# Designing a minibinder against a bacterial DNA repair methyltransferase

The surface covered by the binder was made up of helices from near both ends of the target chain and several loops that lie beside them. It offered a mixture of aromatic, aliphatic and charged side chains. The target was a bacterial methylated-DNA–protein-cysteine methyltransferase, and the binder was a 91-residue minibinder with four helices. All structures and outcomes here are predictions from a structural model, plausible but not verified by experiment.

Target sequence: MMKRYKLEMKEGNNALLKEIEKQANEYFSGKRRAFDLPLDQHGTSFEKNVWNALTTIPYGETRSYGEMAAQLGKPGAARAVGRANGMNYIAVIIPCHRVIDANGELHGYGGGLWRKKWLLEHEGAIPKPMFA

Starting binder sequence: MEENIKLSFQILNMLYLFYKKYNPEIADEIDKFLDLVEEGKNKEALKLMEKLEDKVEKFSKEQHKKGKKAFQFFYLIFTQIFAIFKPYLEQ

Co-folded model of the target and the binder:
């Protein structure tokens, strides 16, 4: 089983990696606002619905956990949205960093809150520090 | 669960190819990690994983200071992939 997984990823991954690297460089240089990559993340139907909804949050904007729950037709499910948001393996590409508390506080992030803050500042969703 | 592990191997092999271009020492250690997991040497894989994550973070911070900020993105992916591997290796 393990050998099969390793072998299956040999040659084809170079082309996908090249495209991922290109789009990441464009995003971080400020030239790209959205990713267009053929990535599929496995999860429950609810998790996939949350991740799909994340991609609708525009660059430079945020949504609250409650707003996301309402968008999904499940008002009151903010905690479940937060859990699904945290299960996202494809950070930045699926923009889980754009979901914050209704009062503007950053809640949590797998790469640490300073990286979440940096991403939001980079996008102009929150103000940058004066000498950052 | 098995599909998340399969995805994790796919992403880690892509990270190997990425770091082969930019920090071959890190790429060699990713390859060694994959070999240790394949050989069932879980304790050794866990020890390597912790050291490797620290190396990738330090490299990403150095590149960030030089204006190459996309390396933080690859570090973020790296940490999430290792979070998937950790409970598998601790069995």
């Amino acid at each position: 089983m393990m050998k099969r997984y390793k072998l299956e990823m040999k040659e084809g991954n170079n082309a996908l990696l090249k495209e991922i690297e290109k789009q990441a460089n464009e995003y971080f240089s400020g030239k790209r606002r959205a990713f267009d990559l053929p990535l599929d993340q496995h999860g429950t139907s609810f998790e996939k619905n949350v991740w799909n909804a994340l991609t609708t949050i525009p660059y430079g904007e945020t949504r609250s956990y409650g707003e996301m729950a309402a968008q999904l037709g499940k008002p009151g499910a903010a905690r479940a949205v937060g859990r699904a948001n945290g299960m996202n393996y494809i950070a930045v590409i699926i923009p889980c960093h754009r979901v914050i508390d209704a009062n503007g506080e950053l809640h949590g992030y797998g790469g640490g809150l300073w990286r979440k803050k940096w991403l939001l500042e980079h996008e102009g969703a929150i103000p940058k520090p004066m000498f950052a | 669960m098995e599909e998340n592990i399969k995805l994790s191997f796919q992403i880690l092999n892509m990270l190997y190819l990425f770091y082969k271009k930019y920090n071959p020492e890190i790429a060699d250690e990713i390859d060694k990690f994959l070999d240790l997991v394949e050989e069932g040497k879980n304790k050794e894989a866990l020890k390597l994983m912790e050291k490797l994550e620290d190396k990738v973070e330090k490299f990403s911070k150095e590149q960030h200071k030089k204006g190459k900020k996309a390396f933080q993105f690859f570090y973020l992916i790296f940490t999430q992939i290792f979070a998937i591997f950790k409970p598998y290796l601790e069995q």

At the outset, the binder's helix 1 ran past the target's His42, Tyr89 and Glu21, while helix 2 reached the target's N-terminal segment. Helix 3 met the target's Arg115 and Trp118, and helix 4 lay across its Ile20, Phe28 and Ile90. Each step applied edits to the running best, initially this starting design, and was compared with it. Edits always refer to binder positions.

## Step 1: K6E + F9V + D35E + Y88F

K6E + F9V + D35E + Y88F came out behind in the prediction and was discarded. The binder's Lys6 and Phe9 had rested against the target's Tyr5, with Phe9 also reaching Met2. The binder's Asp35 had formed a salt bridge with the target's Lys6, while its Tyr88 had no consistent partner. The variant could not be placed reliably on the target, so the new contacts were unknown and no single edit could be blamed.

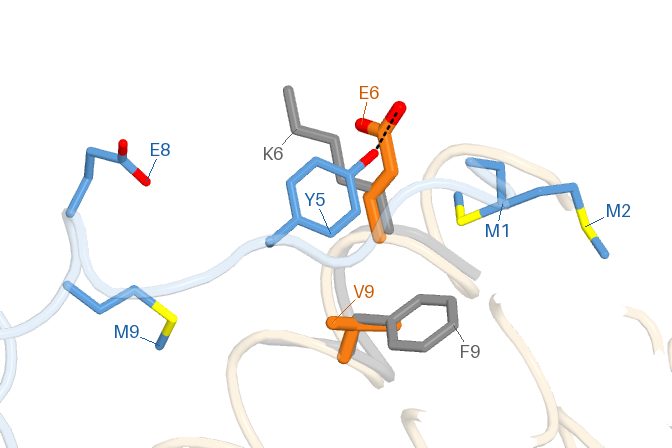
F9V and K6E near the target's Met2, Tyr5 and Met9, with old side chains in gray, new ones in orange and target residues in blue. Here and below, any dashes link polar atoms that lie close in one sampled model; the discussion ignores those that don't recur across predictions.

## Step 2: Q10L + E38W + F73M

With Q10L + E38W + F73M, the modelled interaction got weaker, and the starting design stayed. The binder's Gln10 and Glu38 had touched the target's Met9 and Lys3, respectively. Its Phe73, on helix 4, had occupied a hydrophobic pocket lined by the target's Ile20, Ala24, Phe28, Val92 and Ile93. Flexible methionine may have filled that space less well than a flat ring, but the variant had no dependable binding position to inspect.

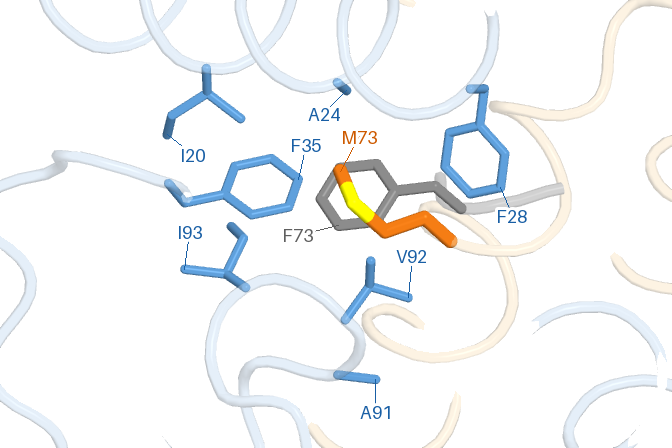
F73M among the target's Ile20, Ala24, Phe28, Val92 and Ile93.

## Step 3: E2D + F9W + Y22R + L76I

E2D + F9W + Y22R + L76I was predicted to be harmful and was dropped. The binder's Tyr22 had hydrogen-bonded to the target's Glu21, and its Leu76 had nestled against the target's Tyr109, Gly111 and Arg115. Isoleucine branches closer to the backbone and might have fitted there less well. However, the placement was uncertain, and the bulkier ring at binder position 9 was another possible cause.

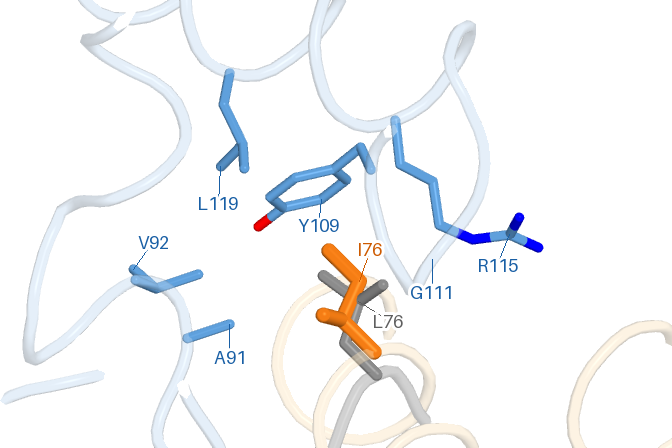
L76I beside the target's Tyr109, Gly111 and Arg115.

## Step 4: E3P

The single edit E3P came out behind in the prediction and was set aside. The binder's Glu3, at the start of helix 1, had leaned on the target's His42 and hydrogen-bonded to it. Proline has no polar side chain to make that bond, which may have mattered in this design. The model did not settle on an arrangement for the complex.

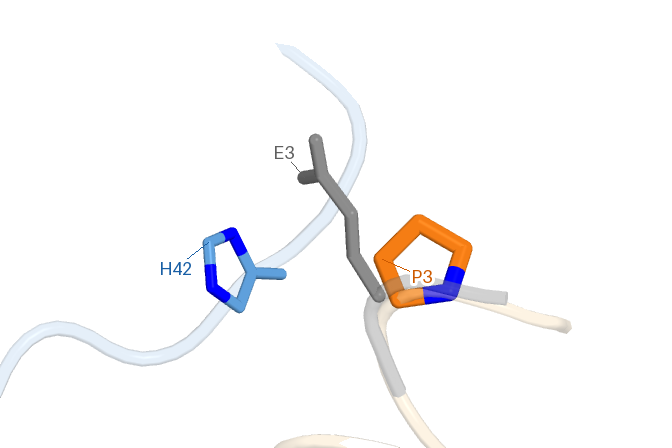
E3P next to the target's His42.

## Step 5: Q10R + N13E + I77V

Q10R + N13E + I77V came out ahead in the prediction and became the running best. On helix 1, the binder's Arg10 kept the contact with the target's Met9, while position 13 moved from that methionine to the target's Lys6. On helix 4, the smaller Val77 left the target's Ile90 and only grazed Tyr89. Elsewhere, the binder's Leu7 gained the target's His42, and its Gln80 gained the target's Asn88. These shifts suggested a small reseating, without identifying which edit helped.

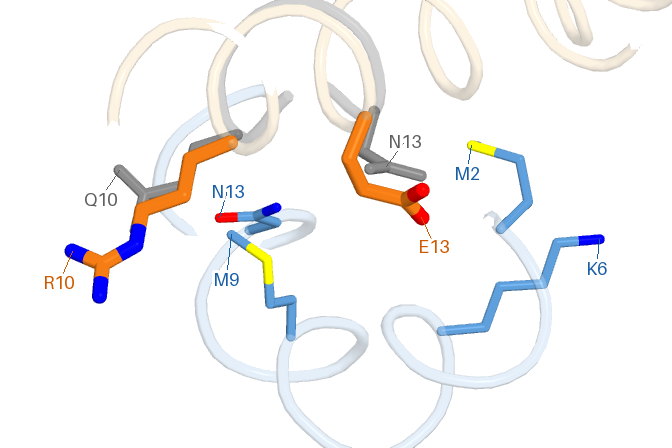
N13E and Q10R near the target's Lys6, Met9 and Asn13.

## Step 6: Y75N

Y75N made the modelled interaction much weaker and was rejected. The binder's Tyr75, on helix 4, had lain against the target's Arg115. An aromatic ring offers a broad face to arginine's long chain and flat charged group, which short asparagine cannot match. No trustworthy placement remained, but this isolated edit suggested that the ring was important.

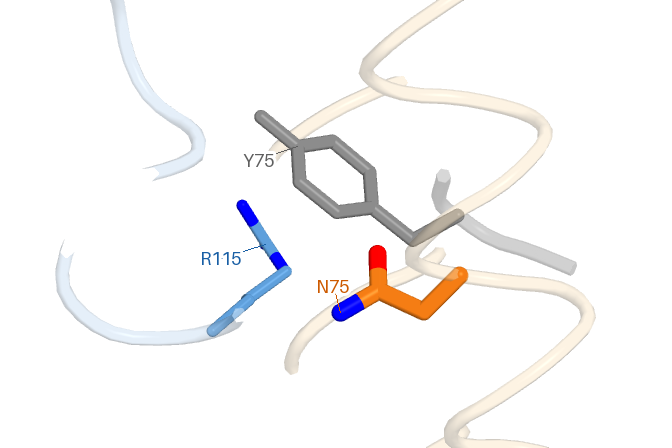
Y75N beside the target's Arg115.

## Step 7: E13P + Y22R + E57Y + K61H

After E13P + Y22R + E57Y + K61H, the design fell far behind in the prediction, leaving the running best unchanged. Proline in the middle of the binder's helix 1 could have disrupted its backbone hydrogen bonds. On helix 3, the edits removed Glu57, which had paired with the target's Arg115, and Lys61, which had touched the target's Trp114. With the binder's Tyr22 also gone and the binding position unresolved, the causes could not be separated.

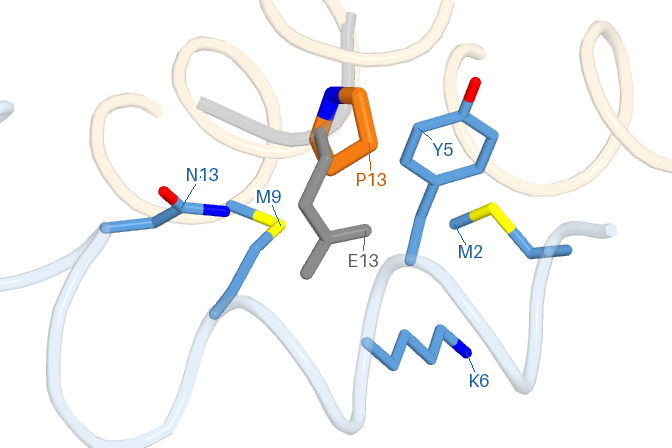
E13P near the target's Lys6, Met9 and Asn13.

## Step 8: F18Y + E38A + K69P

F18Y + E38A + K69P was predicted to be helpful and was carried forward. The binder's Tyr18 covered the target's Leu17 and Glu21, as phenylalanine had, and its Ala38 reached the target's Met2. The binder's Pro69 kept the contacts with the target's Phe28 and Trp118. Proline can suit the beginning of a helix, and its ring sits well against aromatics. The binder's His64 also gained a hydrogen bond to the target's Trp118, though the credit belonged to the set as a whole.

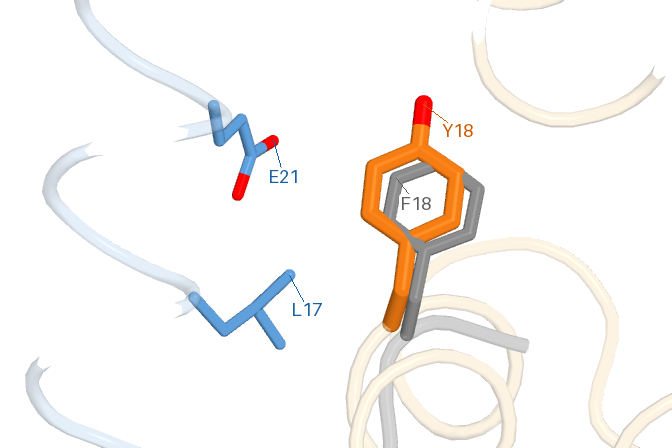
F18Y against the target's Leu17 and Glu21.

## Step 9: L7D

The modelled interaction got stronger with L7D, which joined the running best. The binder's Leu7, on helix 1, had simply rested against the target's Tyr89. Aspartate kept that contact and hydrogen-bonded to the target's Tyr89 and His42, including the histidine's backbone. Since the edit stood alone, a reasonable inference was that this site offered hydrogen-bond donors that leucine had left unused.

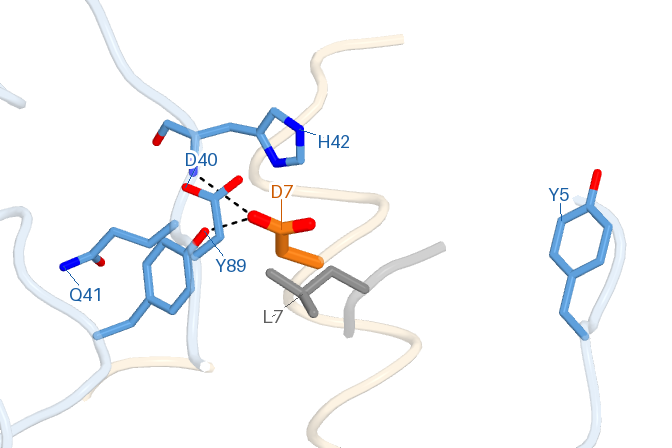
L7D beside the target's His42 and Tyr89.

## Step 10: E3T + A70L + Y75Q + I81F

E3T + A70L + Y75Q + I81F was predicted to be very harmful and was not kept. The binder's Gln75 hydrogen-bonded to the target's Arg115 but lost the ring's packing, echoing step 6. The binder's Leu70 met the target's Ala24 in place of Asn25 and Phe28, perhaps because it needed more room than alanine. Its Phe81 lost the target's Tyr89, and its Thr3 only brushed the target's His42.

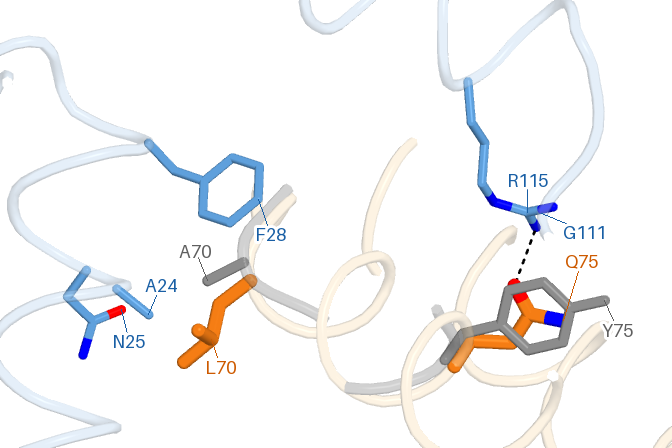
A70L and Y75Q with the target's Ala24, Asn25, Phe28 and Arg115.

## Step 11: E13Y + Y22R + A70M + F73I

The prediction put E13Y + Y22R + A70M + F73I far behind, so the running best stood. The binder's Ile73 retained only the target's Phe28 and Val92, apparently underfilling the pocket, and the binder's Met70 lost the target's Asn25. The binder's Arg22 formed a salt bridge with the target's Glu21, but its neighbour Lys21 lost the same pairing. The binder's Tyr13 exchanged a salt bridge to the target's Arg4 for packing against Met9 and Lys10.

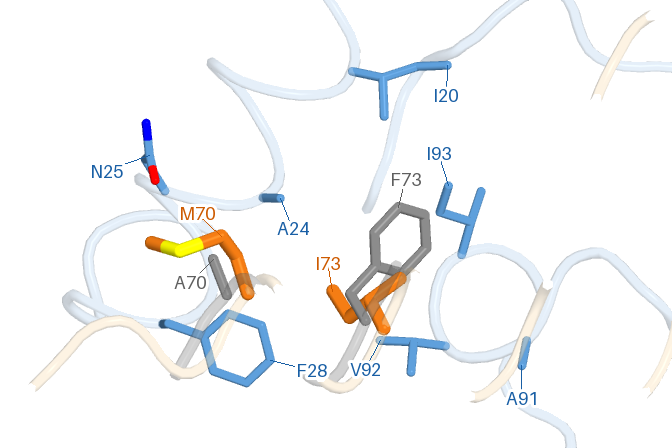
F73I and A70M near the target's Ile20, Asn25, Phe28, Val92 and Ile93.

## Step 12: R10S + L34F + E57A + P69N

R10S + L34F + E57A + P69N weakened the modelled interaction and was abandoned. Alanine at binder position 57 could not maintain the salt bridge to the target's Arg115, a plausible cost. The binder's Asn69 still touched the target's Phe28 and Trp118, so its contacts explained little. Its Ser10 remained marginal, and its position 34 shifted from the target's Arg4 to Lys6.

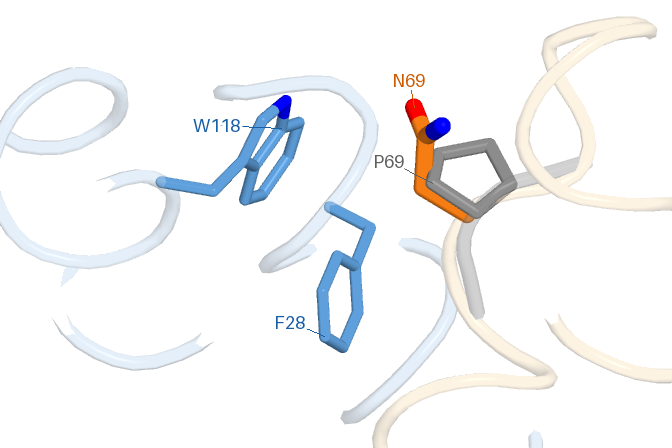
P69N against the target's Phe28 and Trp118.

## Step 13: D35A + A70L + F73W + F74M

With D35A + A70L + F73W + F74M, the design came out far behind in the prediction and was discarded. The binder's Trp73 kept the pocket contacts and even hydrogen-bonded to the backbone of the target's Ala91. However, the binder's Met74 lost the target's Ile20 and Glu21, its Leu70 lost the target's Phe28, and its Ala35 gave up a salt bridge to the target's Arg4. Enlarging positions 70 and 73 together may have crowded helix 4, although tryptophan was never tested alone.

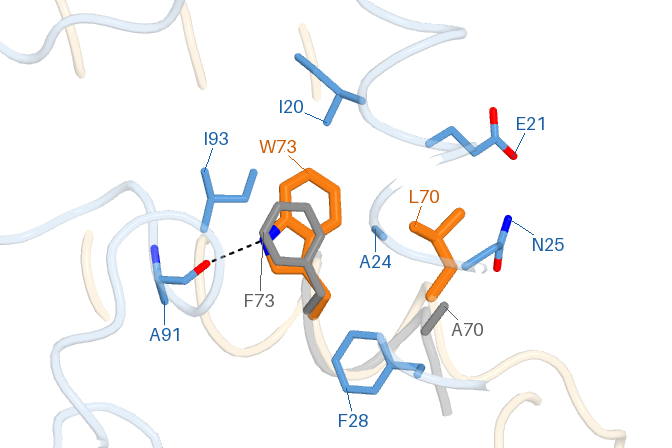
F73W and A70L among the target's Ile20, Ala24, Asn25, Phe28 and Ala91.

## Step 14: E3P + M14I + Q80N + A83K

E3P + M14I + Q80N + A83K strengthened the modelled interaction and gave a new running best. The binder's Ile14 spread across the target's Asn13, Leu16 and Leu17, where methionine had reached only Leu17. The binder's Asn80 preserved the hydrogen bond to the target's Asn88 backbone, and its Lys83 skimmed the target's Gly110.

The binder's Pro3 rested on the target's His42. E3P had lost ground alone in step 4, but the binder's Asp7 now supplied hydrogen bonds to that histidine. This may have made glutamate dispensable, or the other edits may have outweighed a cost.

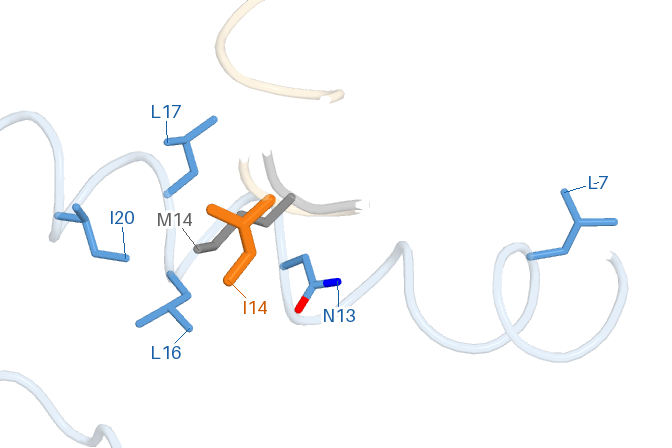
M14I against the target's Asn13, Leu16 and Leu17.

## Step 15: R10Y + E13S + Y22W + D31S

R10Y + E13S + Y22W + D31S was predicted to be harmful and went no further. The binder's Tyr10 reached the target's Leu16, and its Ser13 hydrogen-bonded to the target's Asn13. The binder's Trp22 kept a hydrogen bond to the target's Glu21 but no longer packed against it, while its Ser31 replaced a salt bridge to the target's Lys6 with a hydrogen bond. Gains and losses were mixed, and the contacts gave no clear explanation.

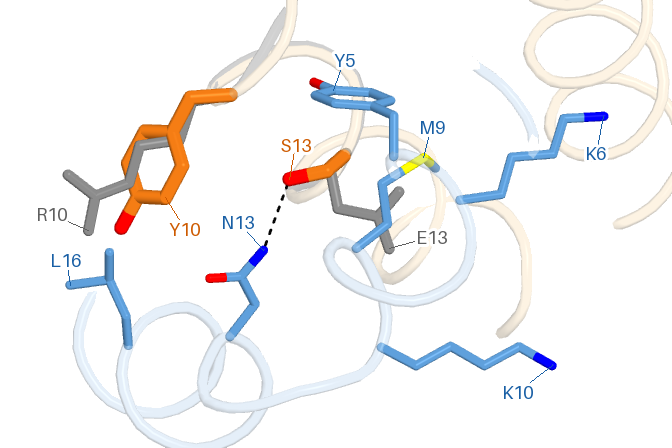
E13S and R10Y near the target's Tyr5, Met9, Asn13 and Leu16.

## Step 16: R10Q + E13D + E57D + V77L

R10Q + E13D + E57D + V77L came out ahead in the prediction and was adopted. The binder's Leu77 recovered the contact with the target's Ile90 that valine had lacked, plausibly filling a hydrophobic gap. The binder's Asp57 kept the salt bridge to the target's Arg115 despite being shorter. Its Asp13 met the target's Lys10, and position 10 returned to its original glutamine with only faint contacts. The set gained even though the binder's Asn80 lost its hydrogen bond to the target's Asn88.

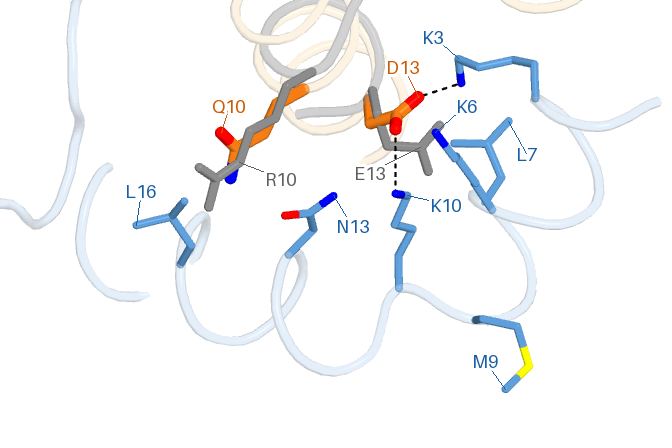
E13D and R10Q near the target's Met9, Lys10, Asn13 and Leu16.

## Step 17: F9M + L34A + I84L

F9M + L34A + I84L was predicted to be harmless but brought no clear gain, so it was not kept. The binder's Phe9 and Leu34 had by now no consistent target partners, and their replacements added almost nothing. Its Leu84 lay against the target's Tyr89 just as isoleucine had, suggesting that either aliphatic shape would serve.

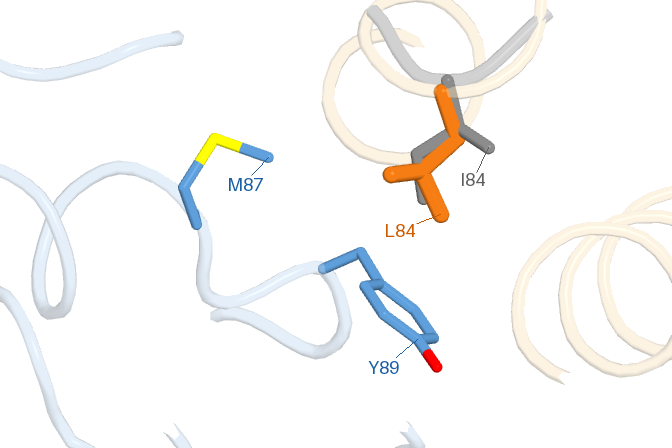
I84L near the target's Met87 and Tyr89.

## The final design

The design from step 16 was the overall best, carrying the edits of steps 5, 8, 9, 14 and 16, some of them later overwritten. It came out far ahead of the starting design in the prediction, with a confidently modelled interface.

Final binder sequence: MEPNIKDSFQILDILYLYYKKYNPEIADEIDKFLDLVAEGKNKEALKLMEKLEDKVDKFSKEQHKKGKPAFQFFYLLFTNIFKIFKPYLEQ

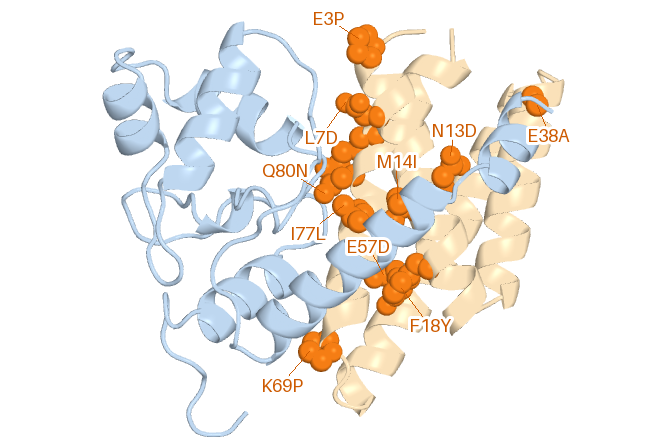
The whole final complex, with the target in pale blue, the binder in pale orange and side chains that differ from the start as orange spheres.

## What this target wants from a binder

The predictions favored a hydrophobic face on the binder's helix 4. Phe73 filled the pocket around the target's Ile20, Phe28, Val92 and Ile93, flanked by Phe74 and a small Ala70. The binder's Leu76 and Leu77 covered the target's Tyr109 and Ile90, and aliphatic side chains at binder positions 81 and 84 met the target's Tyr89.

The clearest evidence came from single edits, which favored aspartate at binder position 7, for hydrogen bonds to the target's His42 and Tyr89, and tyrosine at position 75, against the target's Arg115. The favored designs also paired that arginine with an acid at binder position 57. Along the target's Leu17 and Glu21, the final binder placed Ile14, Tyr18, Lys21 and Tyr22. Contacts with the target's N-terminal segment shifted often and seemed less important.

The predictions argued against a small polar residue at binder position 75. They also disfavored enlarging Ala70, replacing Phe73 or Tyr22, removing the charge at position 57, and putting proline in the middle of helix 1, although those edits were only ever tried alongside others.